Editing a nanobody against LolD

The target is LolD, the ATP-binding protein of the bacterial lipoprotein-releasing system: MRGIDLEVKGGEAVAIVGVSGAGKSTLLHLLAGLDRPTAGKIELQGQSYQALSDEQLARVRARSIGIVYQAHHLLPEFTALENVMMPALIARHDQKDADKTARELLSDVGLAHRLTHRPGELSGGEQQRVAIARALALSPELLLADEPTGNLDMKTSEGVHELLSELQARRGLTLVIVTHNEHLAAAMEHTVRLVDGHLE

The starting binder is a nanobody: EVQVVESGGGLVQPGGSLRLSCAASGFSLSDPAWALGWYRQAPGNQHERVAIIFSGGITLYPDSVKGRFTISRDNAKNTGYLQMNSLKSEDTAVYYCAAHNLGPIPETYWGQGTQVTVSS

Folding the sequences together gives this model.
Amino acid sequence: MRGIDLEVKGGEAVAIVGVSGAGKSTLLHLLAGLDRPTAGKIELQGQSYQALSDEQLARVRARSIGIVYQAHHLLPEFTALENVMMPALIARHDQKDADKTARELLSDVGLAHRLTHRPGELSGGEQQRVAIARALALSPELLLADEPTGNLDMKTSEGVHELLSELQARRGLTLVIVTHNEHLAAAMEHTVRLVDGHLE
Amino acid sequence: EVQVVESGGGLVQPGGSLRLSCAASGFSLSDPAWALGWYRQAPGNQHERVAIIFSGGITLYPDSVKGRFTISRDNAKNTGYLQMNSLKSEDTAVYYCAAHNLGPIPETYWGQGTQVTVSS
Repeated sequence: MRGIDLEVKGGEAVAIVGVSGAGKSTLLHLLAGLDRPTAGKIELQGQSYQALSDEQLARVRARSIGIVYQAHHLLPEFTALENVMMPALIARHDQKDADKTARELLSDVGLAHRLTHRPGELSGGEQQRVAIARALALSPELLLADEPTGNLDMKTSEGVHELLSELQARRGLTLVIVTHNEHLAAAMEHTVRLVDGHLE
Repeated sequence: EVQVVESGGGLVQPGGSLRLSCAASGFSLSDPAWALGWYRQAPGNQHERVAIIFSGGITLYPDSVKGRFTISRDNAKNTGYLQMNSLKSEDTAVYYCAAHNLGPIPETYWGQGTQVTVSS
């Protein structure tokens, strides 16, 4: 609700720290294009969100945003491979292509040997790696991560942080991470702090 | 409220057939965000998925039932079906229908189950 000025260039990695409670939810909705800013300026990948028509904002949401939540939200009845395929199957992509892409993504997150495991057979860090792979299933240009290691111990969190950095660099992703983890934030290209509803 | 209700279980001899029904409400089987699955559980085992159908018509089966079981749907009745042919004693289980919400925060809604017993 407060005016927030934020610019994220294509292929950039930004950590946002100091976000709490309802402010976090509001910020993530704005970044995902679910709400329009009422004040301030948000620009992602060269696009000013407050200048977009309703139609243009809907296109932003539809094309290019992957989201990783603190809770992995994997379907327990589905294998790792099936969970990662799901966005493509919903989008009616060819099943053979969806399978191929999901296998590549699971290999990219270090789980090439866990394809047939269900979430209950995976560690918390492995579950989150599957969720990251799923978020990339439609080849998004922007990856938003909401406390992606908030449920993990320190050692596991470091592994997931390294993975996100490697994926961002390798795939040329625009990455925005909202986190309380100062170690993750320090590893990003840019860190901004939200103080009293304003970025510094 | 999303609900699924199974019917059609029973006792059948090996080699026989059964058709299970799953009446769905609270969502449409034609909605791309949803899929309908059939699962089974024998005592002491985890749920095993035996069929799933997506709104676009894609179906998946494990090798244990491929060629013997067929999942289908009638969108006008908002009802799914599992045709089970060439039944074996190993197919004895409680069969569950499941509605899978495949949206951003996925969730599964289970029926109460219907017993299928394959015995001579």

The site on LolD combines a loop bearing His73, Leu75, Glu77 and Phe78 with a helical stretch bearing Glu82, Met86, Leu89 and Ile90. The nanobody meets it through CDR2, CDR3 and part of its framework. Numbering is sequential along each chain, not by an antibody scheme. All structures and binding outcomes here are computed, and none is measured. Each variant is built on the best design so far, the incumbent, and compared with it.

1. Do G56T and P106I strengthen the binder's predicted hold on the target? Result: No, it gets far weaker. In the incumbent, CDR3's Pro106 rests against target His73 and Leu75, while CDR2's Gly56 grazes target Arg92. The variant cannot be placed reliably on LolD. Proline's rigid ring may shape CDR3 for this surface, but either edit could be responsible.

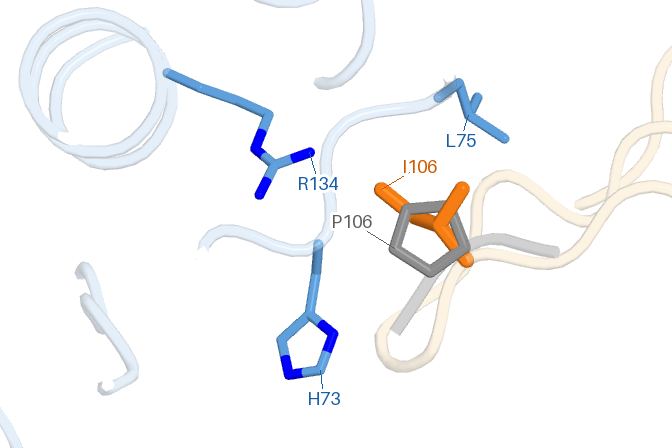
P106I laid onto the incumbent's pose, with the old side chain gray, the new one orange, and target His73, Leu75 and Arg134 blue. These views use one predicted model apiece and draw its polar contacts as dashes; the text goes by what most predictions agree on, which may be fewer bonds.

2. Is the G56Q and I105A variant a weaker or stronger predicted partner? Result: Weaker, it appears. Gln56 adds a hydrogen bond to the backbone of target Leu89 and leans on target Arg92. However, shortening CDR3's Ile105 to alanine removes most of its contact with target His73, a loss that may outweigh those gains.

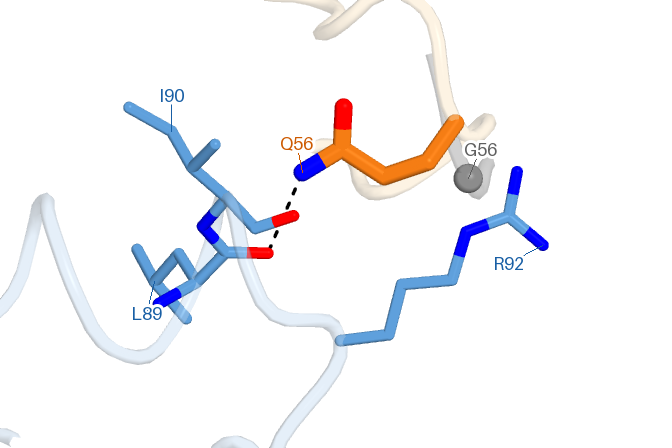
G56Q beside target Leu89, Ile90 and Arg92.

3. Is modelled binding worse or better with L36M and L60N? Result: Better, and both edits are kept. Position 36 in CDR1 has no steady target contact before or after, and position 60 in CDR2 gives up a faint touch on target Gln95. Elsewhere, binder Ser55 gains a hydrogen bond to target Arg92 and binder Leu102 reaches target Phe78, while binder Phe54 leaves target Met86. The benefit is probably indirect.

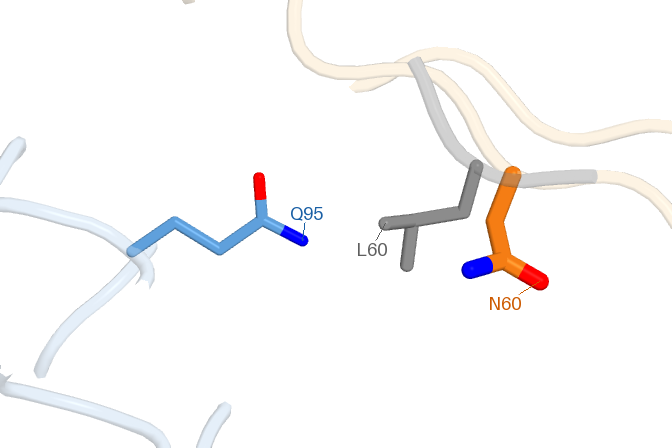
L60N with target Gln95.

4. Do P104E and E107R strengthen the computed grip on LolD? Result: Yes, they do, and this variant becomes the incumbent. In CDR3, Pro104 only brushes target Tyr69 and His73, whereas Glu104 lies against that tyrosine and hydrogen-bonds to it. A carboxylate suits a tyrosine hydroxyl, which may explain the gain. Position 107 skims target Leu75 either way, though its edit could also contribute.

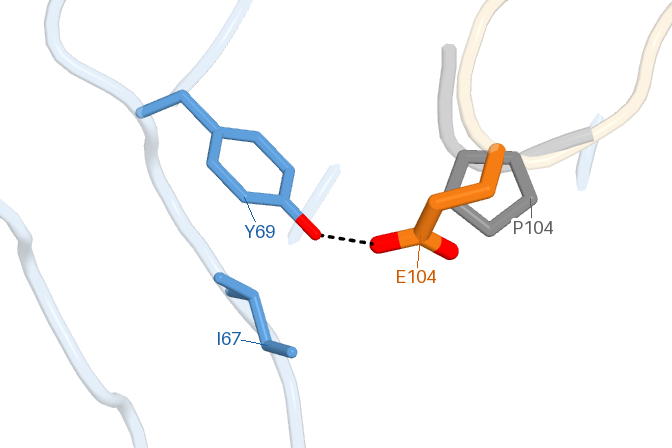
P104E near target Ile67 and Tyr69.

5. Is the H100M and E104Q variant a weaker or stronger partner? Result: Much weaker, by prediction. CDR3's His100 lies against target Glu77 and Phe78, but methionine keeps only Phe78. Gln104 still hydrogen-bonds to target Tyr69, yet no longer packs against it. Binder Ser55 and Leu102 also lose their contacts with target Arg92 and Phe78, respectively. Histidine's polar ring may suit the adjoining acidic and aromatic residues better than methionine does.

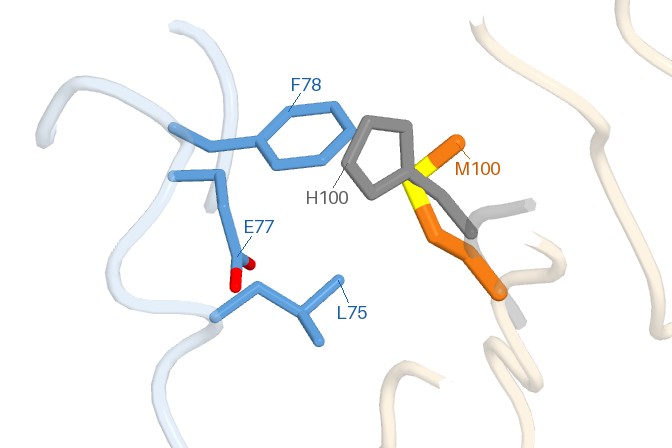
H100M with target Leu75, Glu77 and Phe78.

6. Is predicted binding worse or better with I58A and E104V? Result: Worse. Alanine scarcely reaches target Gln95, where CDR2's Ile58 rests. Val104 stays against target Tyr69, but its side chain cannot hydrogen-bond. Both losses plausibly matter. Meanwhile, binder Arg49 gains a hydrogen bond to the backbone of target Glu77, and binder Ser55 loses its bond to target Arg92.

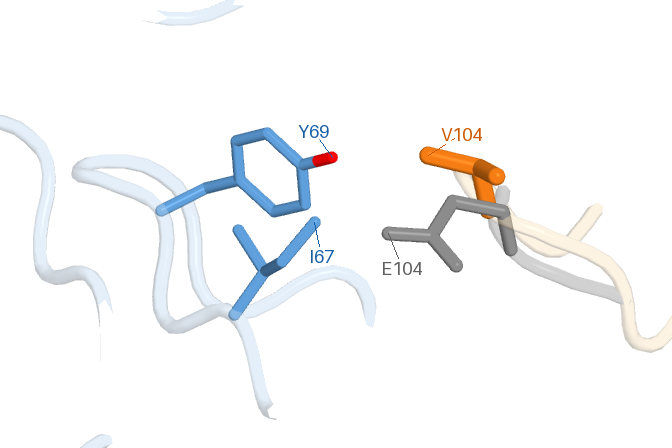
E104V near target Ile67 and Tyr69.

7. Do A33F and R107V tighten the binder's hold? Result: No, modelled binding gets weaker. In CDR1, Phe33 turns alanine's light touch on target Ile90 into fuller packing, while Val107, like arginine, only grazes target Leu75. These contacts do not explain the decline.

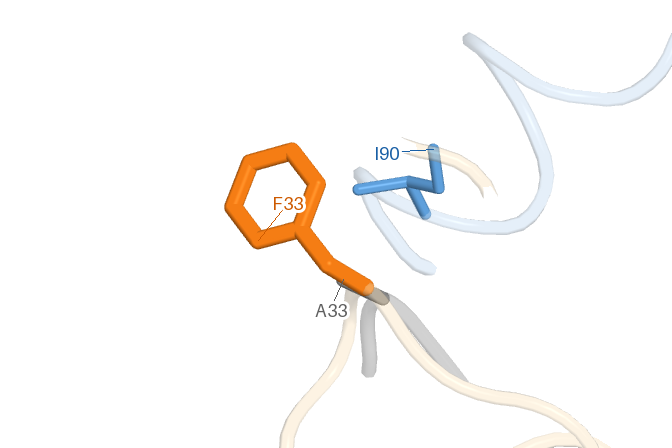
A33F beside target Ile90.

8. Is the E104R and T108N variant a weaker or stronger computed partner? Result: Far weaker, it appears. Arg104 lies against target Ile67, giving up both the hydrogen bond and the packing with target Tyr69. In CDR3, Asn108 keeps threonine's hydrogen bond to target Glu77 but not its snug fit. Binder His100 also loses target Glu77, and binder Leu102 loses target Phe78, suggesting that CDR3 loosens more widely.

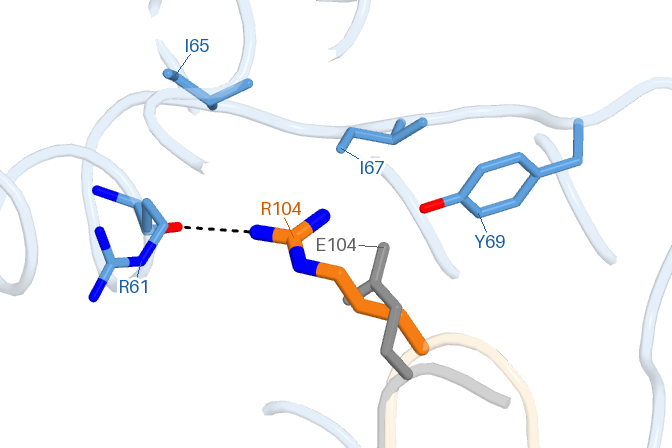
E104R with target Arg61, Ile65, Ile67 and Tyr69.

9. Is expected binding worse or better with F54Y and G56D? Result: Better, so both CDR2 edits carry forward. Tyr54 preserves the aromatic packing on target Leu89, and Asp56 makes a hydrogen bond to target Gln95 that glycine lacks. Binder Arg49 gains contacts with target Phe78 and the Glu77 backbone, and binder His100 with target Leu75, although binder Ser55 releases target Arg92. Adding a short hydrogen-bond acceptor while keeping the ring may seat the whole interface better.

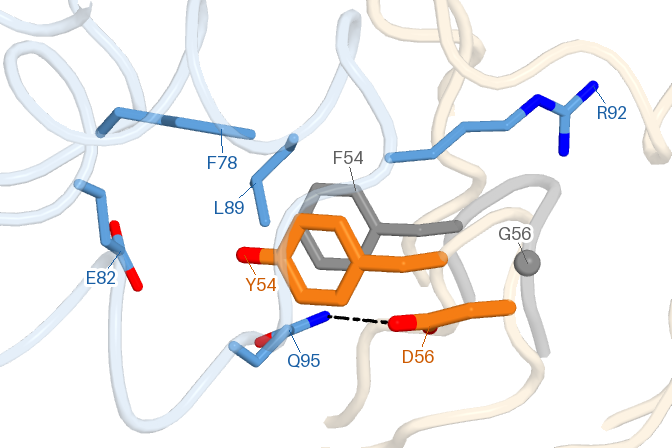
F54Y and G56D among target Phe78, Glu82, Leu89, Arg92 and Gln95.

10. Do P32Y and P106W strengthen the binder's grip? Result: No, predicted binding falls sharply. In the incumbent, CDR1's Pro32 sits against target Ile90 and Arg92, and Pro106 nestles among target His73, Leu75 and Met86. The variant has no dependable pose. Large aromatics may crowd these spots, or the loops may need proline's stiffness.

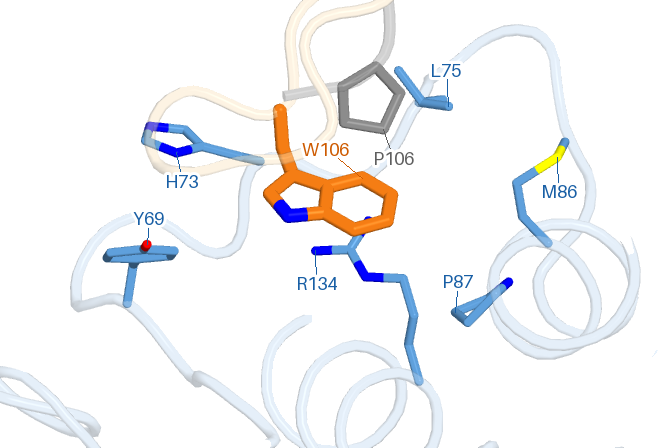
P106W with target His73, Leu75, Met86 and their neighbors.

11. Is the Y54D and D56R variant a weaker or stronger modelled partner? Result: Much weaker. Asp54 loses the ring's contact with target Leu89 and finds no steady replacement, as might be expected of a short, charged group facing leucine. Arg56 trades the bond to target Gln95 for contact with target Arg92 and a hydrogen bond to the His93 backbone. Binder Arg49 and Pro106 also slip off target Phe78 and Met86, respectively.

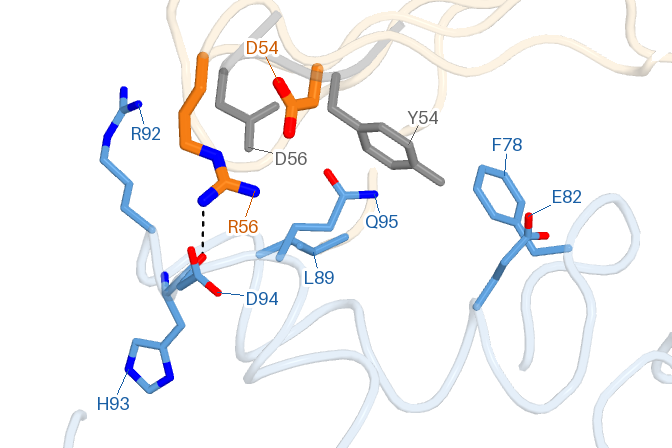
Y54D and D56R with target Leu89, Arg92, His93, Gln95 and their neighbors.

12. Is computed binding worse or better with I58W and G103L? Result: Worse. Trp58 keeps isoleucine's contact with target Gln95 and spreads onto target Met85 and Leu89, while Leu103, like glycine, hardly meets target Ile90. The contacts leave the drop unexplained, though CDR3 may need glycine's backbone freedom.

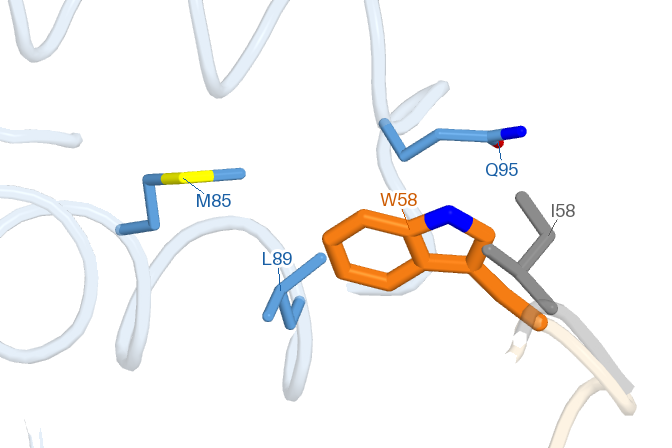
I58W beside target Met85, Leu89 and Gln95.

13. Do L102S and R107T strengthen the predicted hold on LolD? Result: No, it weakens greatly. CDR3's Leu102 spans a hydrophobic patch formed by target Phe78, Met86 and Ile90, whereas Arg107 merely brushes target Leu75. The variant finds no convincing placement. A small, polar serine probably cannot cover that patch, although the edits are not separated.

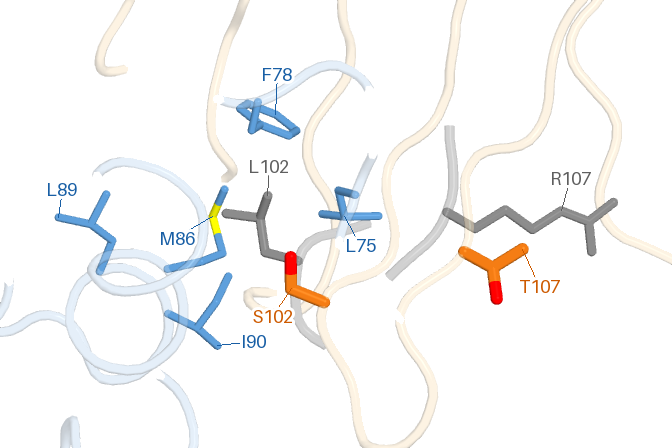
L102S and R107T with target Leu75, Phe78, Met86, Leu89 and Ile90.

14. Is the N101D and I105Q variant a weaker or stronger predicted partner? Result: Apparently neither, so the incumbent stays. Position 101 in CDR3 loses only a marginal touch on target Leu75, and Gln105 lies against target His73 as isoleucine does. Set beside the alanine of variant 2, this suggests that reach matters more than hydrophobicity at 105.

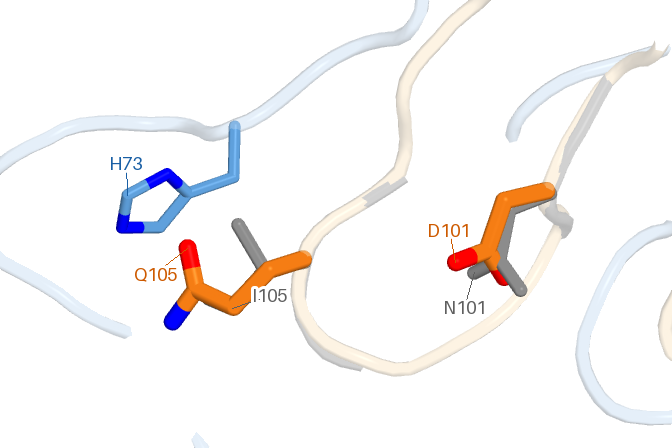
N101D and I105Q with target His73.

15. Is modelled binding worse or better with S30T and Y54R? Result: Far worse. Position 30 in CDR1 still skims target Arg92, and Arg54 still meets target Leu89, but the binder shifts. Its Ile105 gains target Tyr69, while its Asp56, His100 and Pro106 lose target Gln95, Leu75 and Met86, respectively. A ring at 54 may position the binder in a way that a flexible, charged chain cannot.

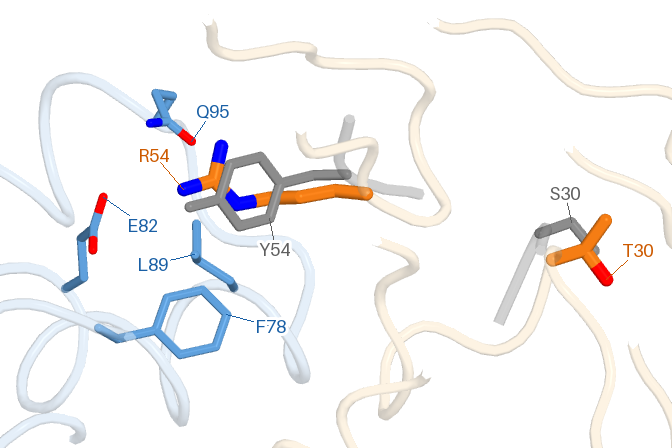
S30T and Y54R with target Phe78, Glu82, Leu89 and Gln95.

16. Do I52V and I58Q strengthen the binder's hold? Result: No, predicted binding stays roughly where it is, and the incumbent remains. In CDR2, Val52 keeps the contact with target Phe78, and Gln58 the one with target Gln95. Binder Tyr54 picks up target Phe78 as binder Arg49 and Leu102 leave it, and binder Pro106 loses target Met86. Both edited positions seem to tolerate some change.

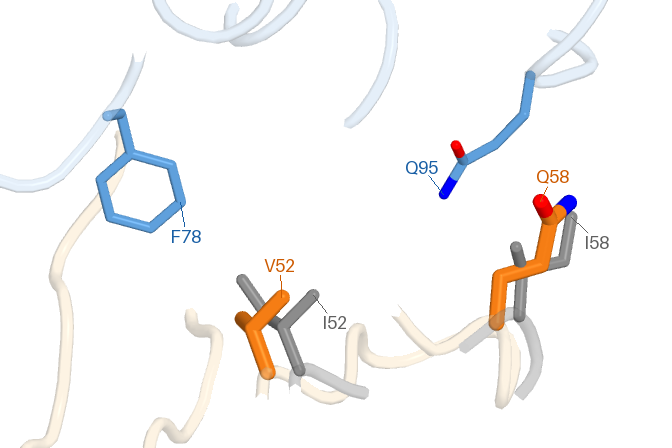
I52V and I58Q beside target Phe78 and Gln95.

The best design is variant 9, which carries L36M, F54Y, G56D, L60N, P104E and E107R. It has a confidently modelled interface and is predicted to bind far better than the start: EVQVVESGGGLVQPGGSLRLSCAASGFSLSDPAWAMGWYRQAPGNQHERVAIIYSDGITNYPDSVKGRFTISRDNAKNTGYLQMNSLKSEDTAVYYCAAHNLGEIPRTYWGQGTQVTVSS

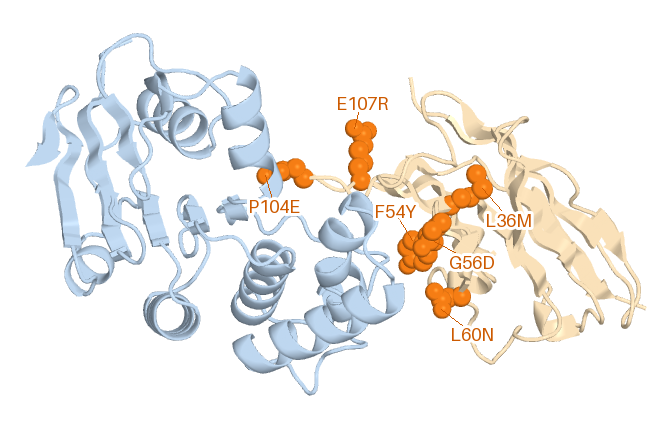
The final complex, with the target pale blue, the binder pale orange, and side chains that differ from the start as orange spheres.

What does LolD want from a binder? Because the edits come in pairs, each preference is an inference. On the hydrophobic surface, the predictions favor binder Leu102 across target Phe78, Met86 and Ile90, an aromatic ring at 54 against target Leu89, and a compact proline at 106 against target His73, Leu75 and Met86. They also favor keeping binder His100 and Thr108 on target Glu77. Framework Tyr39 and Trp110 flank that glutamate, and framework Arg49 forms a salt bridge with target Glu82, though no edit tests these three.

For polar contacts, the predictions favor glutamate at 104 for target Tyr69 and aspartate at 56 for target Gln95. Positions 58 and 105 appear to accept isoleucine or glutamine more readily than alanine. The changes to avoid, by these predictions, are charge at 54, a small polar residue at 102, arginine at 56 or 104, and replacing Pro106. Bulk at 33 or 58 also deserves caution, since those variants add contact yet lose predicted binding.